User: I have a nanobody designed against an electron transfer flavoprotein subunit alpha/FixB family protein from Betaproteobacteria.

Target: MKHILVIAKHNQAEALRVAAGLTLLNDAVRVIVPGPLAQTPAVTEQTEVLDFAEVPCEELADAPAPAAVIATAILESQVLYVI

Starting design: QVQLQESGGGLVQPGGSLRLSCAASGRTFNNFELGWFRQAPGKGREFVASIRWLSLITDYTDSVKGRFTISRDNAKNTMYLQMNNLKPEDTATYYCARNRIGRDSRSESDYIHWGQGTQVTVSS

This is the structural model for those sequences.
């Protein structure tokens, strides 16, 4: 079991879709969204998929020190995707 | 499936303290935003406090700020609500639940996997 971090920086819908697909290999997948989650059908559909799959996902747009939170999450992970 | 169960309720005098626990089973409890809500007799269920899983950002309804503290212990799959300086108006059934991704921390309708509730009574 690998600990995989997906950072949804550039294309939220694709990042979330990739994260959902990565769970098929029985790895522990977590998602960070640095900016606000977009309220588009494509992104909303993927957050619903992640909720069903019980994949953690937290947006950090309103966090006071998002870089520190992201850095800690990276250090706890064995595989990193920035999409 | 996540299964949530509250405990720690009871009868306490005004000014007293209680600590509520929300224990979970399932594989993903400690990776979700969690919240406490309460319901007094004859009233709707209202937001009390929430805590995020990664950033640990907390939110509280105004009437409990400074008196209640929400926390979580991921190793024990348990969330806590420390309630100090309790008042008669805090009397309610307290429920824990998990929020969905990207939803309002205070919106009852966005929370799922509700526990059964624990009674808190503040009376002389």
């Amino acid at each position: 079991m690998k600990h995989i971090l997906v950072i949804a920086k550039h294309n939220q819908a694709e990042a979330l879709r990739v994260a959902a697909g990565l769970t098929l290999l029985n790895d522990a997948v977590r998602v960070i969204v640095p900016g606000p989650l977009a309220q588009t059908p494509a992104v909303t559909e993927q957050t619903e998929v992640l909720d069903f799959a019980e994949v953690p996902c937290e947006e950090l747009a309103d966090a006071p020190a998002p870089a520190a939170v992201i850095a800690t999450a990276i250090l706890e992970s064995q595989v990193l995707y920035v999409i | 499936q996540v299964q949530l169960q509250e405990s720690g309720g009871g009868l306490v005098q005004p000014g007293g303290s209680l600590r509520l626990s929300c224990a979970a089973s399932g594989r993903t409890f400690n990776n979700f935003e969690l919240g406490w809500f309460r319901q007094a007799p004859g009233k709707g269920r209202e937001f009390v406090a929430s805590i995020r899983w990664l950033s640990l950002i907390t939110d509280y309804t105004d009437s409990v700020k400074g008196r209640f503290t929400i926390s979580r212990d991921n190793a024990k799959n348990t969330m806590y609500l420390q309630m100090n300086n309790l008042k008669p108006e805090d009397t309610a059934t307290y429920y824990c639940a998990r929020n969905r991704i990207g939803r309002d921390s205070r919106s009852e309708s966005d929370y799922i996997h509700w526990g059964q509730g624990t009674q808190v009574t503040v009376s002389s």

How does the design sit on the target?

Advisor: All structures here are computed rather than measured, as is every judgment that binding rises, falls or holds. Numbering runs sequentially along each chain, without an antibody scheme.

The binder's CDR2 gathers around target Glu58, hydrogen bonding to it through Trp53, Leu54 and Ser55, while binder Arg52 forms a salt bridge with target Asp62. In CDR3, Arg98 pairs with target Asp51, and Ile101 rests against the helix carrying it. In CDR1, Asn31 and Phe32 meet target Pro56 and Glu54, respectively.

User: Binder Glu33, in CDR1, has no stable target contact. What is the verdict on E33L: tighter, looser or the same predicted binding?

Advisor: About the same. Leucine finds no lasting contact either, which may be why it matters little. The starting design stays.

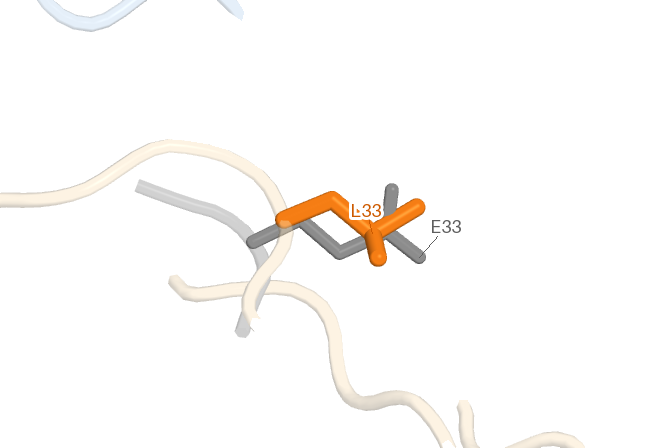
E33L, with the old side chain gray and the new one orange; target residues, blue in close-ups, are too distant to appear here. Only one of the repeated predictions is pictured each time, with dashes for its possible hydrogen bonds; the text follows the consensus of the predictions, so the two can differ.

User: Binder Ile101 lies against target Thr47, Leu50, Asp51 and Cys57, and its backbone hydrogen bonds to Asp51. Is the target predicted to be bound less tightly after I101P?

Advisor: Yes, less tightly, and the mutant cannot be placed reliably. Proline lacks an amide hydrogen and restricts the backbone, so it probably disturbs both the hydrogen bond and the fit.

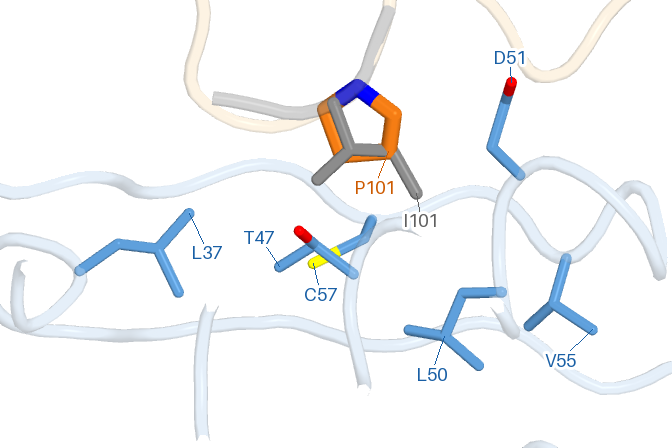
I101P, with target Thr47, Leu50, Asp51 and Cys57.

User: Binder Arg100, in CDR3, only grazes target Asp51. Is R100W harmful or helpful to the complex?

Advisor: Harmful, by prediction. No dependable pose emerges, so contacts cannot explain it, though the bulky indole may be hard to accommodate.

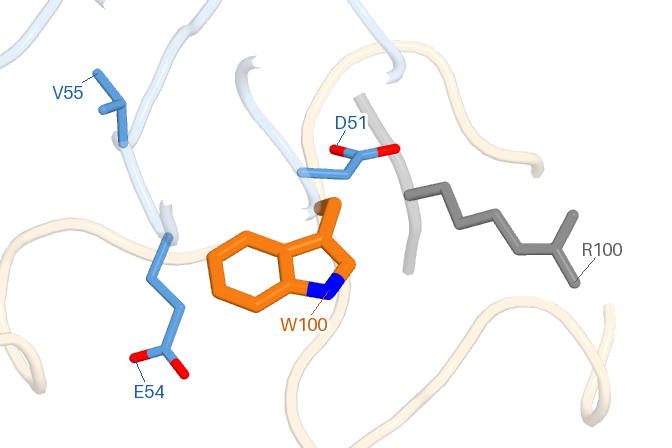
R100W, with target Asp51, Glu54 and Val55.

User: Besides pairing with target Asp62, binder Arg52 leans on Glu58 and hydrogen bonds to the backbone of Glu59. What would you expect R52L to do to binding?

Advisor: Probably weaken it greatly. The modelled mutant has no clear placement. Leucine offers neither positive charge nor side-chain hydrogen bonds, which this acidic patch appears to need.

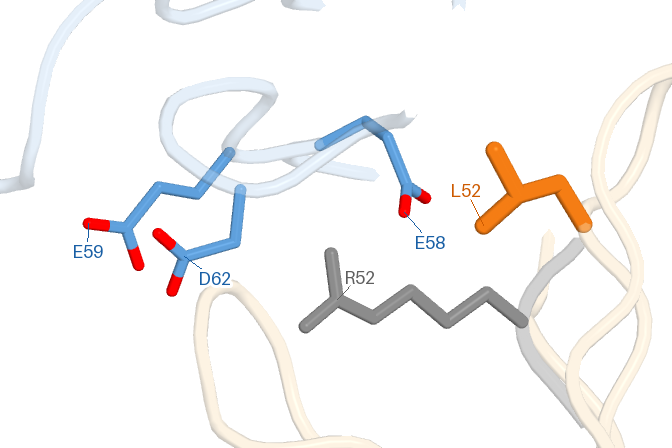
R52L, with target Glu58, Glu59 and Asp62.

User: Back at binder Arg100, on the fringe of target Asp51, would R100Q help or hurt?

Advisor: Neither, really, in the predictions. Glutamine settles against Asp51, suggesting that the charge is dispensable and a flexible polar residue fits better than tryptophan. The starting design remains the best so far.

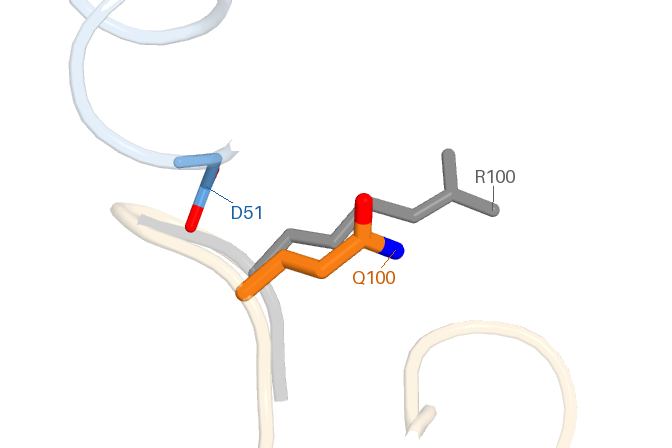
R100Q, with target Asp51.

User: Neither binder Glu33 nor Asn99, in CDR3, touches the target consistently. What is the verdict on E33L+N99R?

Advisor: Tighter predicted binding, making this the best design so far. Leu33 brushes target Cys57 and Glu58, and Arg99 just reaches target Asp51. Removing a negative charge and adding a positive one plausibly suits this acidic surface. E33L alone is neutral, so the gain could come from N99R or from the pairing. Both carry forward.

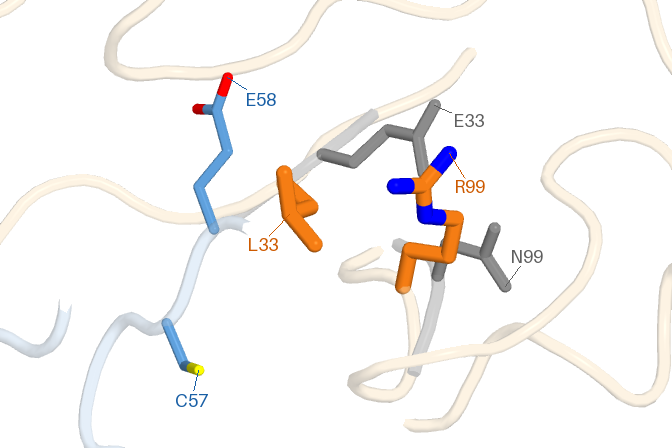
E33L+N99R, with target Cys57 and Glu58.

User: Binder Arg98 now holds target Asp51 by a salt bridge and a hydrogen bond to its backbone. Will predicted binding be looser after R98N?

Advisor: Yes, looser. Asn98 keeps no firm contact, probably being too short and uncharged. Binder Arg100 picks up a salt bridge to Asp51 and Phe32 reaches target Glu58, but binder Trp53 and Ile101 lose their backbone hydrogen bonds.

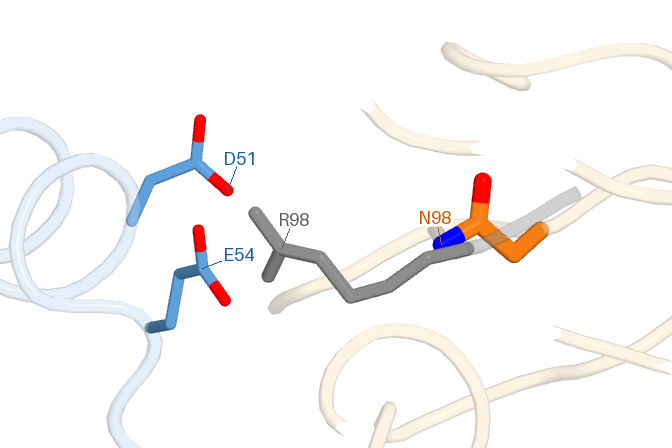
R98N, with target Asp51 and Glu54.

User: Binder Gly102, in CDR3, skims target Leu37 and Glu59. Is G102P harmful or helpful?

Advisor: Harmful, as modelled. Proline presses against target Cys57 and Glu58, but binder Arg98 loses its hydrogen bond to the target Asp51 backbone. Stiffening the loop may cost more than the new packing returns.

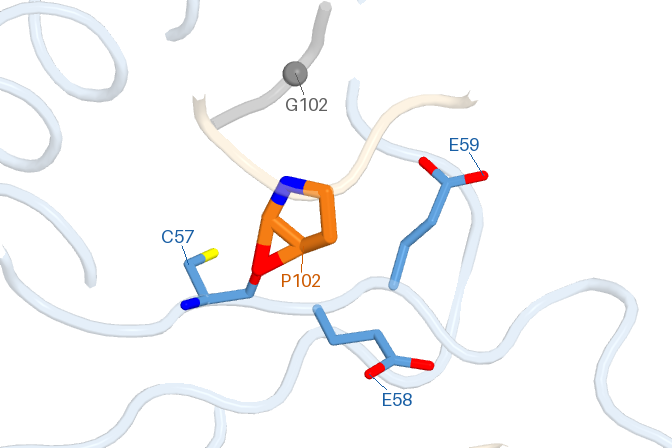
G102P, with the old binder laid onto the new pose beside target Cys57, Glu58 and Glu59.

User: Binder Arg99 makes only glancing contact with target Asp51. What would you expect from R99K?

Advisor: Probably no change in computed binding, so Arg99 stays. Lysine has no persistent contact. At target Glu58, binder Arg52 gains a salt bridge while Trp53 loses its backbone hydrogen bond. If position 99 contributes general positive charge, either residue could supply it.

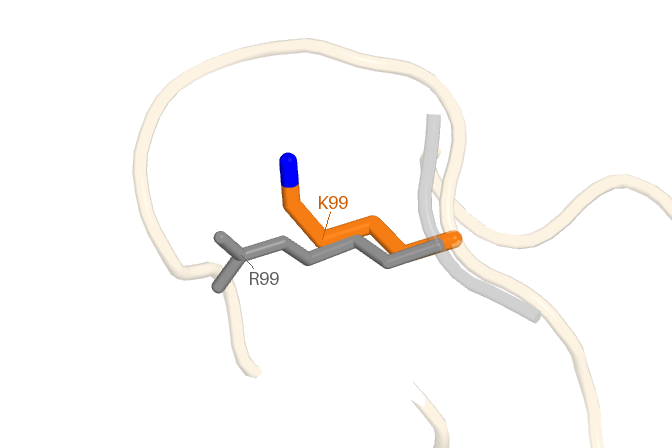
R99K, with no target residue near enough to draw.

User: Binder Phe32 rests on target Glu54 and Pro56. Would F32L help or hurt?

Advisor: Neither, by prediction. Leucine gives up those contacts without an evident penalty, so the ring's packing seems to contribute little. Phe32 is retained.

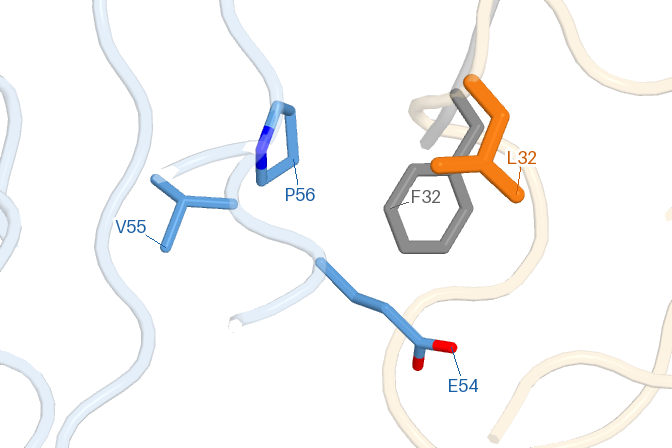
F32L, with target Glu54, Val55 and Pro56.

User: Binder Ile101 still sits among target Thr47, Leu50, Asp51 and Cys57. Is I101D tighter, looser or the same?

Advisor: Far looser in the predictions, with no trustworthy pose. Aspartate would put a negative charge into a partly hydrophobic site beside Asp51, likely adding repulsion to lost packing.

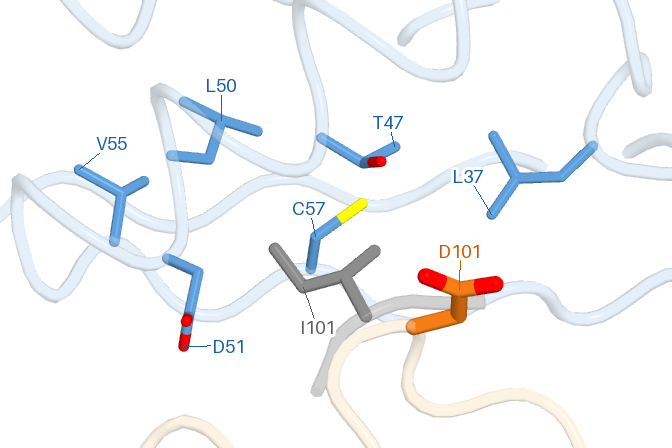
I101D, with target Thr47, Leu50, Asp51 and Cys57.

User: Binder Arg27, in CDR1, lightly touches target Ala53. Is the target predicted to be bound less tightly after R27N?

Advisor: No, more tightly, and this becomes the best design so far. Asn27 only brushes target Met1 and Ala28, but binder Phe29 gains a backbone hydrogen bond to target Arg30. The benefit may be indirect, with the smaller residue letting CDR1 settle against that strand.

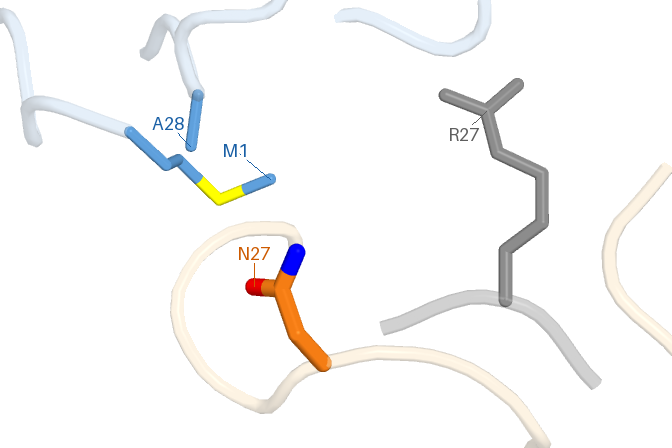
R27N, with the old binder laid onto the new pose beside target Met1 and Ala28.

User: In this design, binder Arg98 hydrogen bonds to the backbone of target Asp51. Is R98H harmful or helpful?

Advisor: Very harmful to the modelled complex. Histidine has no stable hold on the target, and binder Phe29 loses contact with target Val29. Like asparagine, it probably lacks the reach and dependable charge that arginine brings.

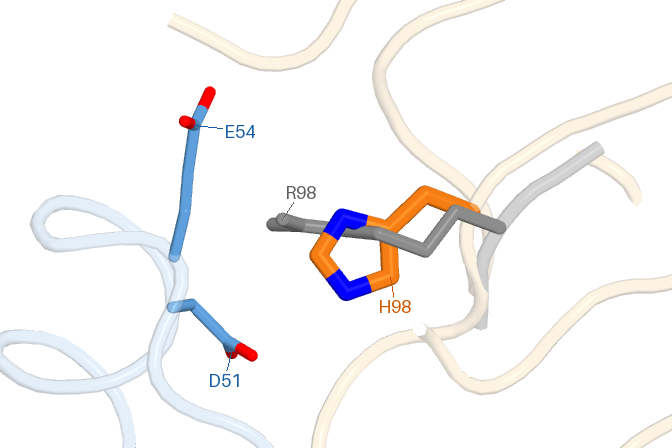
R98H, with target Asp51 and Glu54.

User: Binder Asn30, in CDR1, lies against target Pro56. What would you expect N30M to do?

Advisor: Probably weaken binding. In the prediction, methionine finds no steady partner, and binder Phe29 comes away from target His3, Ala28 and Val29. New contacts from binder Asn31 to target Pro56 and binder Arg100 to target Asp51 do not compensate. The small polar asparagine may help position its aromatic neighbour.

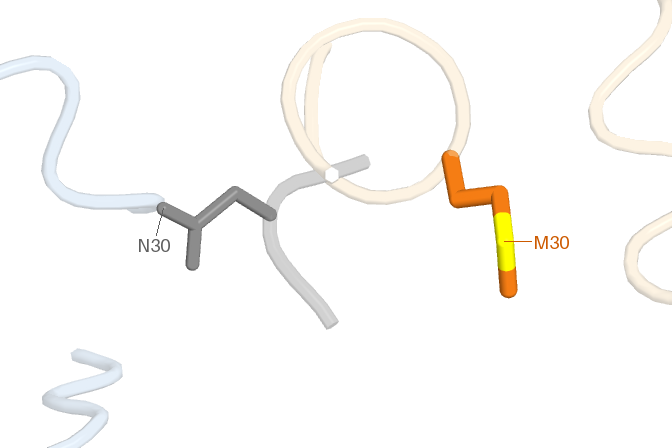
N30M, with the old binder laid onto the new pose and no target residue close enough to show.

User: Binder Leu54 contacts target Ile32 and Val69, and its backbone hydrogen bonds to Glu58. Would L54A help or hurt?

Advisor: Help, according to the predictions, so it joins the best design so far. Alanine keeps the hydrogen bond and loses the hydrophobic contacts. That does not explain the gain, though a smaller side chain might let CDR2 sit more easily.

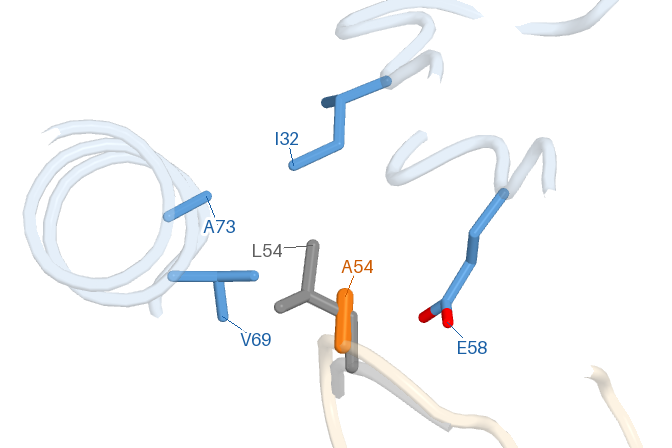
L54A, with target Ile32, Glu58, Val69 and Ala73.

User: Binder Ile57, in CDR2, now touches target Ala63. What is the verdict on I57M?

Advisor: Tighter computed binding, and the mutation carries forward. Methionine lies along target Asp62, Ala63 and Pro64. Its longer, unbranched side chain probably follows this loop better than isoleucine can.

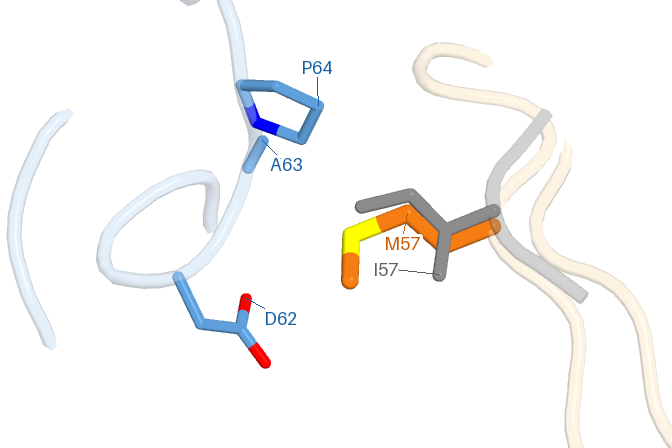
I57M, with target Asp62, Ala63 and Pro64.

User: Binder Phe32 meets target Glu54 and Pro56, while Ile101 keeps its place against target Thr47, Leu50, Asp51 and Cys57. Will predicted binding be looser after F32Y+I101G?

Advisor: Yes, much looser. Tyr32 rests on target Pro56 and Glu58, while Gly101 merely skims Asp51 and Glu54 through Pro56. Binder Arg52 gains a salt bridge to target Glu58, but binder Val2 lets go of target Glu54, and Phe29 loses its hydrogen bond to target Arg30. Losing isoleucine is a plausible cause given the other mutants at 101, but neither mutation is tested alone.

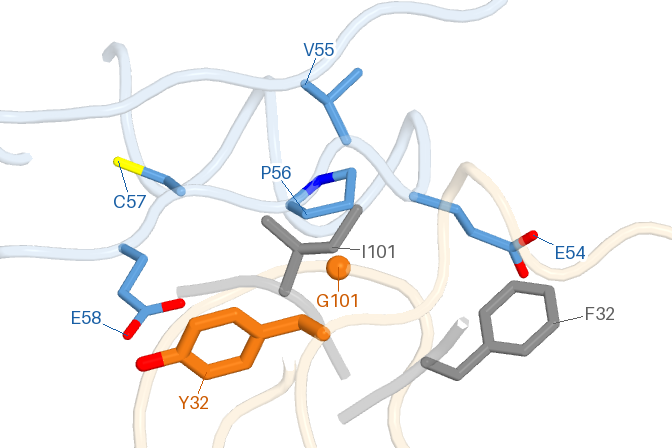
F32Y+I101G, with the old binder laid onto the new pose beside target Glu54 through Glu58.

User: Binder Phe29 nestles among target His3, Ile4, Ala28, Val29, Arg30 and Ser77, with a backbone hydrogen bond to Arg30. Is F29R harmful or helpful?

Advisor: Severely harmful, as predicted. Arginine makes no lasting contact, binder Asn30 leaves target Pro56, and binder Trp53 leaves target Cys57. The site likely prefers a hydrophobic ring to a positive charge beside target Arg30.

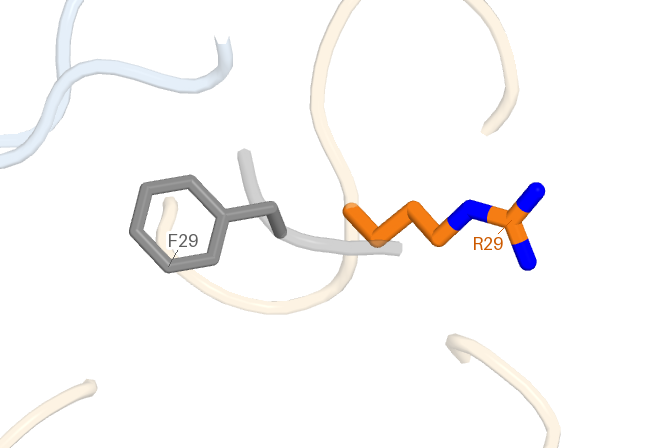
F29R, with the old binder laid onto the new pose and no target residue within drawing distance.

User: Which design comes out best overall?

Advisor: The one carrying R27N+E33L+L54A+I57M+N99R. It is predicted to bind far better than the start, with a confidently modelled interface.

Final design: QVQLQESGGGLVQPGGSLRLSCAASGNTFNNFLLGWFRQAPGKGREFVASIRWASLMTDYTDSVKGRFTISRDNAKNTMYLQMNNLKPEDTATYYCARRRIGRDSRSESDYIHWGQGTQVTVSS

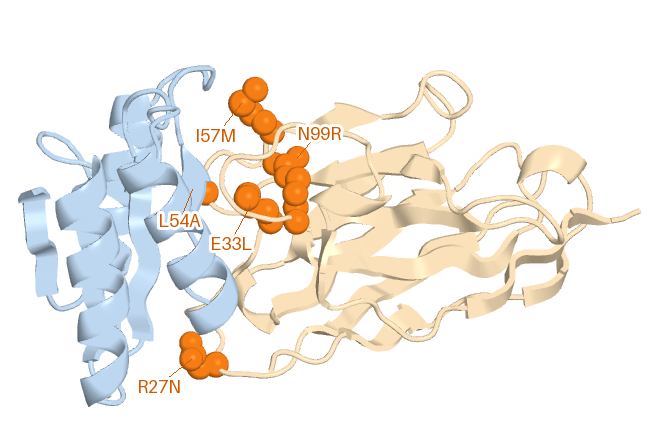
The whole final complex, with the target pale blue, the binder pale orange and side chains that differ from the start as orange spheres.

User: What does this target want from a binder?

Advisor: The predictions favor long, positive side chains facing its acidic residues: binder Arg52 at target Asp62, and Arg98 at target Asp51. They also favor hydrophobic anchors, with binder Ile101 between the target's helix and Cys57, and the aromatic Phe29 against the strands around target Ile4 and Val29. Binder residues 53 to 55 hold target Glu58 largely through backbone hydrogen bonds.

Around that core, the preferred binder residues are small alanine at 54, flexible methionine at 57, asparagine at 27 and 30, glycine at 102, and leucine at 33 together with a positive residue at 99. Position 32 tolerates leucine, and 100 tolerates glutamine.

The predictions argue against shortening either anchoring arginine, charging the hydrophobic anchors, putting proline at 101 or 102, or adding hydrophobic bulk at 30 or 100. Contact alone is an unreliable guide: Pro102 adds packing and weakens predicted binding, whereas Ala54 gives some up and strengthens it.